User: How can a nanobody grip a largely helical site where greasy side chains sit among charged ones? The target is a helix-turn-helix transcriptional regulator from Fulvivirga.

Target: MIKKTTLSEKVLHFRLLNNLSQADLGKKIEELTGETCDRHAISRYENGKRKIPVNYVPVLAHIFGVSINELFYSSKELKQQGSTDSLEVQIAEFKELAADNPSAISKKALEVIERAQIEIQDLKRQAKLYQKDAKKYKEELENIKPFIKKIGKYVEQMGAYTD

Starting nanobody: EVQLVESGGGVVQPGGSLRLSCAASGSTISNALMAWYRQAPGKQRELVALINPGGRTKSADSVKGRFTISRVNAKDTVYLQMNSLRPEDTALYYCYMVIKERGALDYYWGQGTLVTVSS

This is the structural model for those sequences.
Amino acid sequence: MIKKTTLSEKVLHFRLLNNLSQADLGKKIEELTGETCDRHAISRYENGKRKIPVNYVPVLAHIFGVSINELFYSSKELKQQGSTDSLEVQIAEFKELAADNPSAISKKALEVIERAQIEIQDLKRQAKLYQKDAKKYKEELENIKPFIKKIGKYVEQMGAYTD
Amino acid sequence: EVQLVESGGGVVQPGGSLRLSCAASGSTISNALMAWYRQAPGKQRELVALINPGGRTKSADSVKGRFTISRVNAKDTVYLQMNSLRPEDTALYYCYMVIKERGALDYYWGQGTLVTVSS
């Protein structure tokens, strides 16, 4: 069974892919939070000997230039996550069964399911906001593609001036 | 599809040396974090060494000074030079690749190459 990558490991990987030292990352966190975060603190976060504070999660996502979801999930995991209309149907079916059999256990299970449904709806709303932002950034990237193409042509033309 | 193929494992006496190779296909390694992990029988897989795109390295304390990770981007190959081998270095050694794909990280494992250190 393949071990699931921890947040500590994700922070290590993102830091190294962004070519940041532990001191560099600590300084960026300190600048954004006002809390002291030296190289040793980063080392302990990355090896799991110290738990990463929850309030650092948005800060880390910002520093690495990613969404919070991208900080926690792989690209493959994000592709597998989607809308689950079947869950809403399953909850409705369970509610009908519970109403036909009104035991105290059924009422408690329904309450738990209803709270979970609210939390899922909130997460779906947040996911839609992230999708809207991603579409905006994709459109912005499409706007700069002609400029990047033009730079590539200038580099190619400069190569032709090897004389 | 990204594939990682390790080679260079074998049987070696204590104090000996081996060089492991990991060839990547389906992707260049130039922008990837590359690493070696190992797993001894009955133990958890552990990091041995890693190297980022810029050449910065990190090694486990147990192998520091004895193992050296390196990369040749033109060959899409990463190496692990293992010197002063000890019986406790006996393990299945895995190549590992981390690459940023549209913000998120994608992870790839090789199949492993066996290193046995015994007299």

Reply: It must cover nonpolar surface while giving polar groups partners to replace water. Every complex here is a computed model, and every outcome a prediction rather than a measurement. Numbering is sequential along each chain, not an antibody scheme; mutations are always the binder's.

User: Binder Y96 rests on target H13, while G103, also in CDR3, grazes target F14, V66 and E70. True or false: Y96T+G103H boosts affinity.

Reply: True, predicted affinity rises, making this the current lead. H103 settles against target V66 and E70. T96 has no steady contact, but may make room for binder Y37, which now hydrogen-bonds to target H13. Either mutation could be responsible.

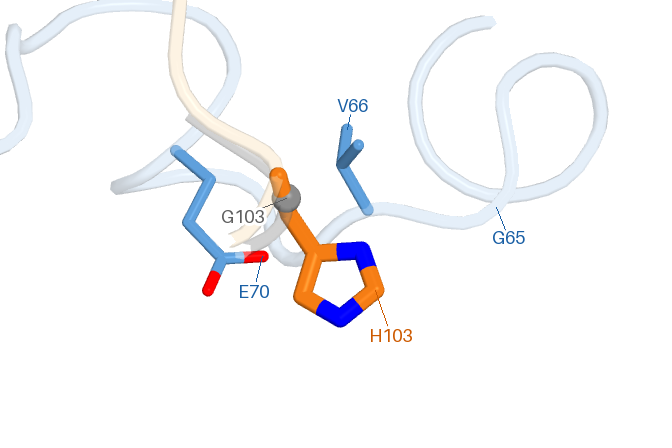
G103H beside target G65, V66 and E70, with the old side chain gray, the new orange and target residues blue. Only one of the repeated predictions is pictured each time, with dashes for its possible hydrogen bonds; a bond that most other predictions lack is treated as absent in the text.

User: What should L50F+K58D+Y107D do to binding? L50 touches target L12 and L16, K58 touches L12, and Y107 contacts T5 and hydrogen-bonds to H13.

Reply: Probably strengthen it, the prediction says; this becomes the current lead. D107 hydrogen-bonds to target T5 and H13 and forms a salt bridge with K10. F50 keeps target L16, while D58 disengages. Charge pairing plausibly helps, though it isn't isolated.

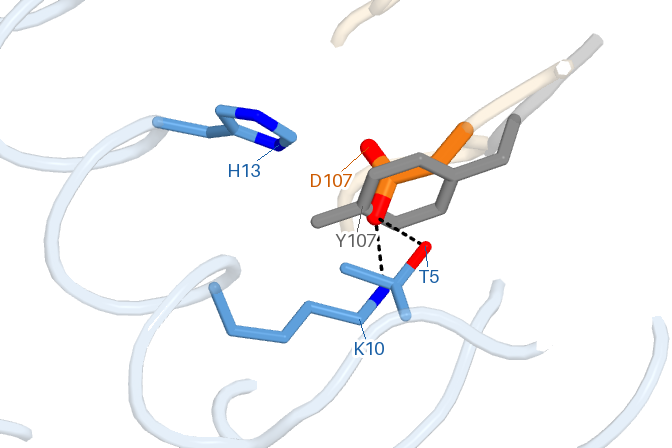
Y107D with target T5, K10 and H13.

User: Does V98L+H103W+A104H push affinity up or down? V98 meets target H13; H103 meets V66 and E70; A104 meets E70, S74 and S75.

Reply: Far down, as modelled. L98 adds target L17, but W103 only brushes its partners and H104 loses target S74. The loop may not accommodate such bulk.

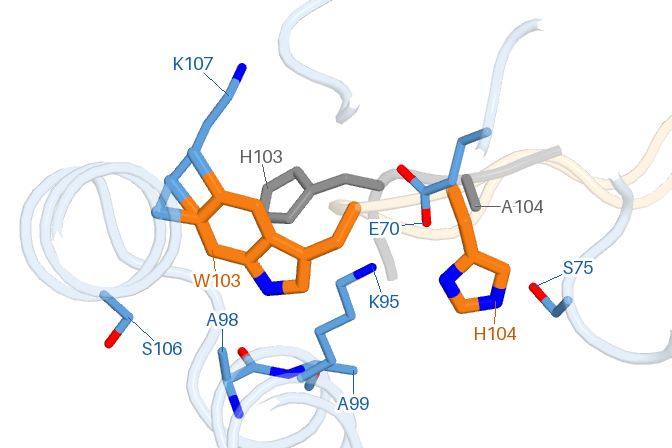
H103W+A104H, old binder overlaid on the new pose, with target residues including E70 and S75.

User: Should I prioritize E101N+D106Y? E101 lies against target S75, and D106 hydrogen-bonds to that serine's backbone and side chain.

Reply: No, predicted binding falls sharply. N101 disengages, and Y106 merely leans on target S75. Losing the carboxylate's hydrogen bonds is a likely cost.

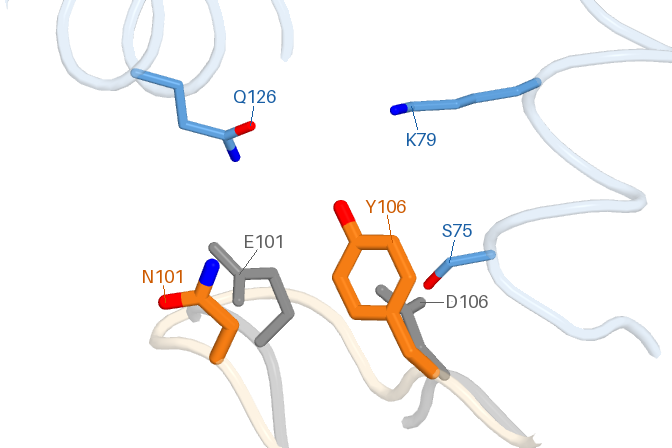
E101N+D106Y, old binder overlaid on the new pose, with target S75, K79 and Q126.

User: Rate F50M+R102W+A104Y as positive, negative or null. F50 contacts target L16, R102 skims V89, and A104 contacts E70, S74 and S75.

Reply: Strongly negative for predicted affinity. M50 keeps target L16, W102 finds no steady partner, and Y104 adds target L78. The pose shifts, perhaps to fit the added rings.

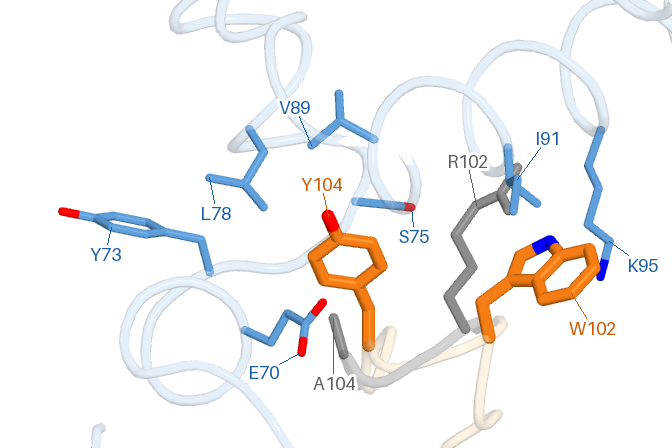
R102W+A104Y with target residues including E70, S75, L78 and V89.

User: Binder L105 nestles against target H13, F14 and L17, its backbone hydrogen-bonding to K10. Binder D107 holds target T5, K10 and H13. True or false: L105I+D107E improves affinity.

Reply: False; computed affinity drops. I105 keeps those partners, and E107 keeps the salt bridge but loses the hydrogen bond to target T5. Branching and length may matter even when the chemistry is conserved.

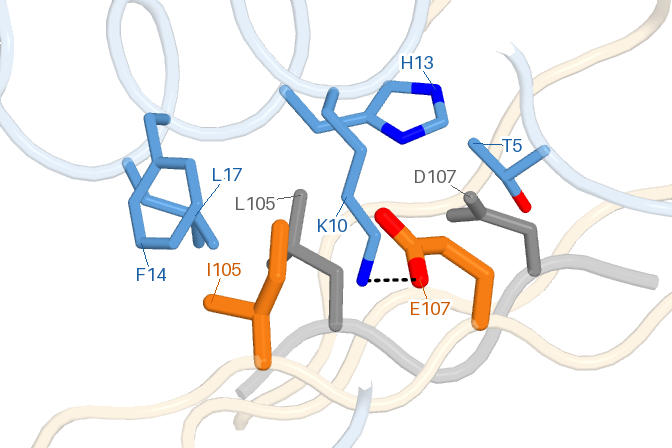
L105I+D107E with target T5, K10, H13, F14 and L17.

User: What would you expect from L33Y+D106E+Y108F? L33, in CDR1, covers target H13, L16 and L17; D106 bonds to S75; Y108 brushes K76.

Reply: Much weaker predicted binding. E106 keeps its bonds and F108 lacks steady contact. Y33 leaves target H13 and hydrogen-bonds to L16's backbone and N19, while binder N52 loses N19. Tyrosine may displace its neighbours.

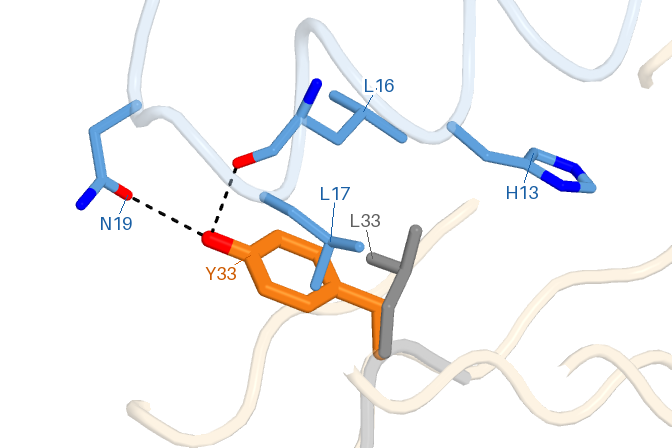
L33Y with target H13, L16, L17 and N19.

User: Up or down for R56V+L105P+D107N? R56 has no steady partner, L105's backbone bonds to target K10, and D107 pairs with that lysine's charge.

Reply: Steeply down, by prediction. V56 stays unengaged, and both links to target K10 vanish. That probably hurts: proline has no backbone NH to donate, and asparagine has no charge.

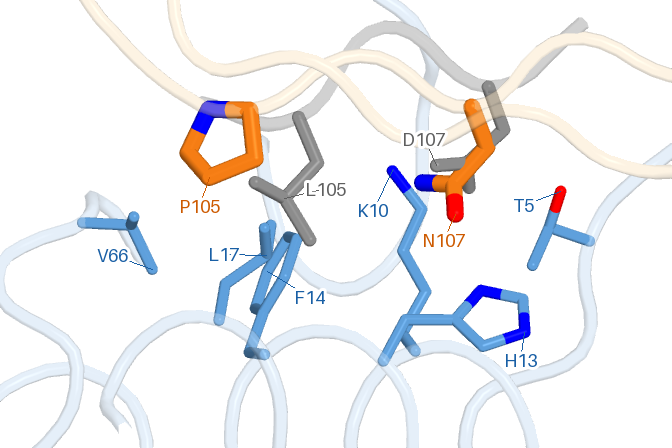
L105P+D107N with target residues including K10, H13 and F14.

User: Is H103G+D107W worth prioritizing? H103 sits on target V66 and E70; D107 bonds to T5, K10 and H13.

Reply: No, expected binding falls heavily. G103 hardly reaches the target. W107 lies on target T5, E9 and H13 without polar bonds, suggesting that bulk substitutes poorly for them, though glycine may share the blame.

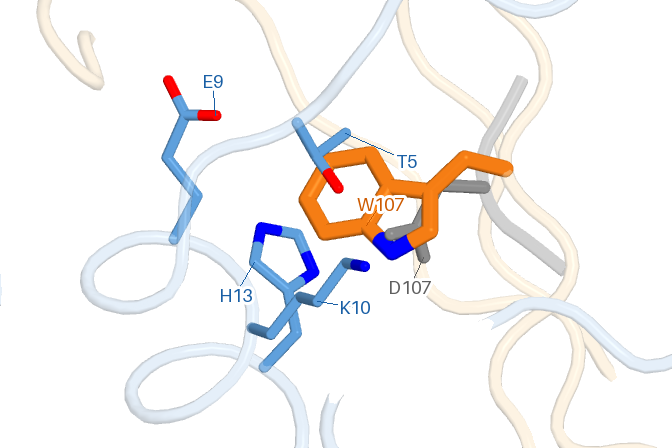
D107W with target T5, E9, K10 and H13.

User: How do you rate the reversions F50L+T96Y+H103G? F50 touches target L16, T96 grazes H13, and H103 touches V66 and E70.

Reply: Strongly negative in the model. L50 regains target L12 and Y96 regains H13, while G103 offers little. The pose shifts and binder Y37 loses its bond to target H13. Keeping binder D107 is apparently insufficient.

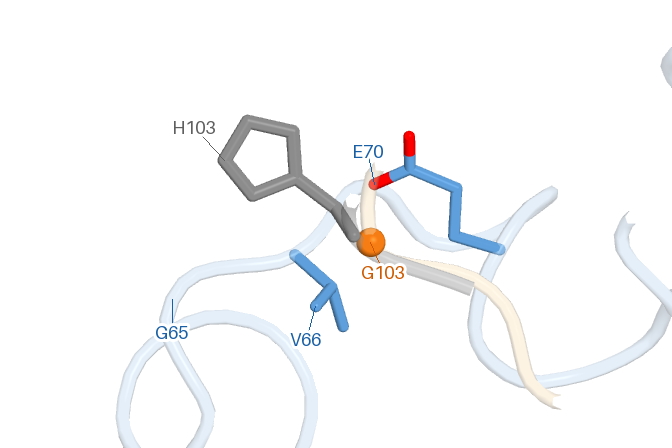
H103G with target G65, V66 and E70.

User: True or false: N52H+H103Y+A104T raises affinity. N52 hydrogen-bonds to target N19; H103 contacts V66 and E70; A104 contacts E70, S74 and S75.

Reply: False; predicted affinity declines. H52 adds a hydrogen bond to the target backbone at L16, and T104 adds others at E70 and Y73, while Y103 loses target V66. These contacts don't clearly explain the decline.

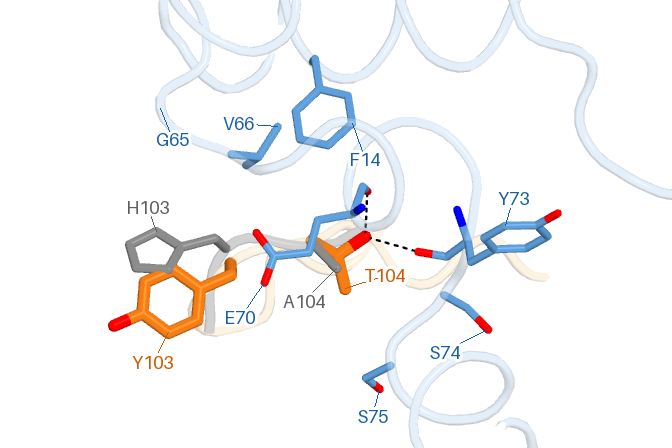
H103Y+A104T with target residues including V66, E70 and Y73.

User: What might P53I+K100Q+H103K do to binding? P53 touches target L17, K100 has no steady partner, and H103 touches target V66 and E70.

Reply: It is predicted to strengthen it, giving a new current lead. I53 keeps target L17, Q100 skims F14 and L17, and K103 rests on E70. Binder N52 regains a hydrogen bond to target L16's backbone. Removing proline may relax CDR2, and lysine may suit its acidic neighbour, although no salt bridge appears.

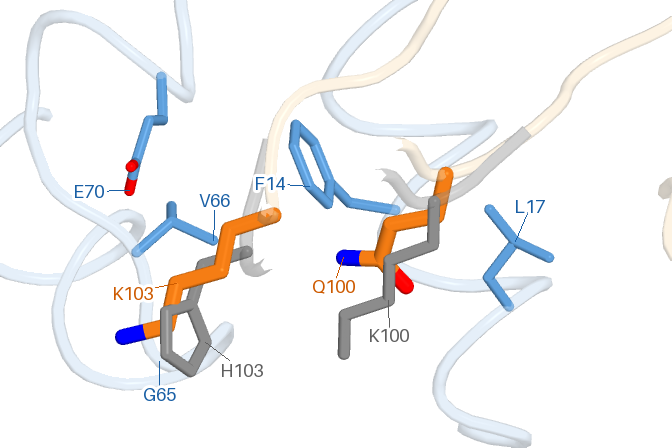
K100Q+H103K with target F14, L17, G65, V66 and E70.

User: Which way does Q100M+L105F move affinity? Q100 skims target F14 and L17; L105 contacts both, plus H13 and K10.

Reply: Far down, computationally. M100 packs more fully and F105 gains backbone bonds to target S75, but loses its bond to K10. Binder N52 loses both hydrogen bonds. Overfilling this patch may dislodge CDR2.

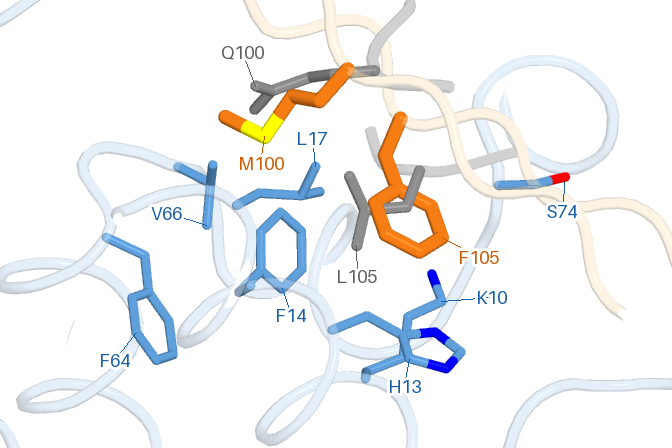
Q100M+L105F with target residues including K10, H13, F14 and L17.

User: Should F50L+R102E+D107W get priority? F50 meets target L16, R102 grazes E70 and K79, and D107 bonds to T5, K10 and H13.

Reply: No, modelled binding is much weaker. L50 keeps target L16, E102 brushes like-charged target E70, and W107 trades polar bonds for packing, probably a costly exchange.

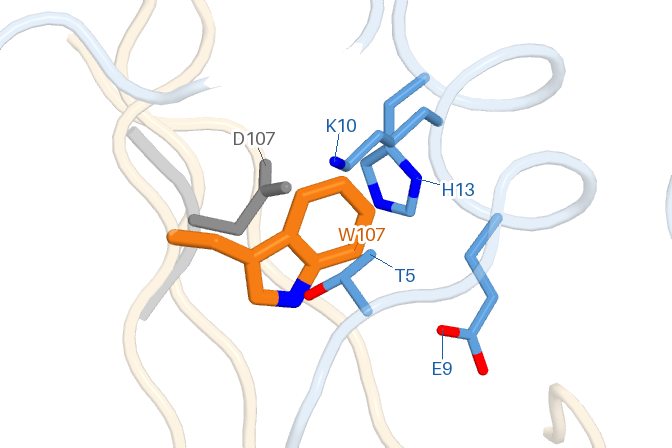
D107W beside target T5, E9, K10 and H13.

User: Rate N52G+D106T+D107N. N52 bonds to target L16 and N19, D106 to S75, and D107 to T5, K10 and H13.

Reply: Most likely strongly negative for predicted affinity. No reliable pose emerges, so the new contacts are unknown. Disturbing several polar anchors together could explain it.

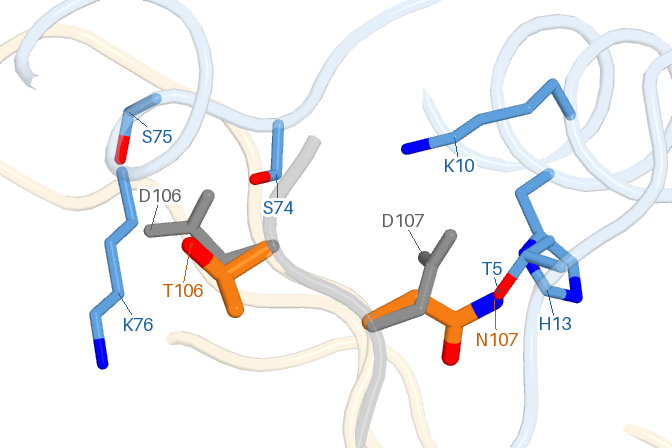
D106T+D107N overlaid on the earlier design's pose, with target residues including T5, K10, H13 and S75.

User: Which design is best overall?

Reply: The lead from round twelve, predicted to bind far better than the start, carrying L50F+P53I+K58D+Y96T+K100Q+G103K+Y107D.

Final nanobody: EVQLVESGGGVVQPGGSLRLSCAASGSTISNALMAWYRQAPGKQRELVAFINIGGRTDSADSVKGRFTISRVNAKDTVYLQMNSLRPEDTALYYCTMVIQERKALDDYWGQGTLVTVSS

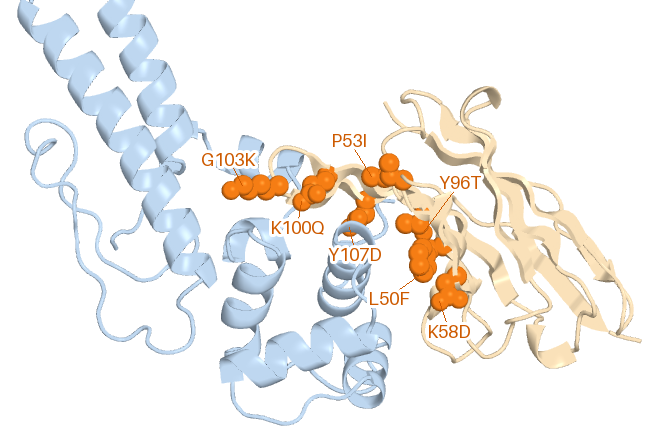
The final complex, target pale blue and binder pale orange, with side chains changed from the start as orange spheres.

User: What does this target want from a binder?

Reply: Mutations came in groups, so individual preferences are inferences. The predictions favor short acids in CDR3: D107 for target T5, K10 and H13, and D106 for target S75. Binder L33, F50, I53 and L105 supply nonpolar cover across target H13, F14, L16 and L17. Binder N52 and Y37 add hydrogen bonds, while framework R45 and D61 pair with target E9 and R39.

They also favor small binder residues at 96 and 104, and lysine or histidine at 103 beside target E70. They disfavor replacing the aspartates at 106 and 107, even with glutamate, swapping out L105, or crowding positions 103 to 107 with large aromatics.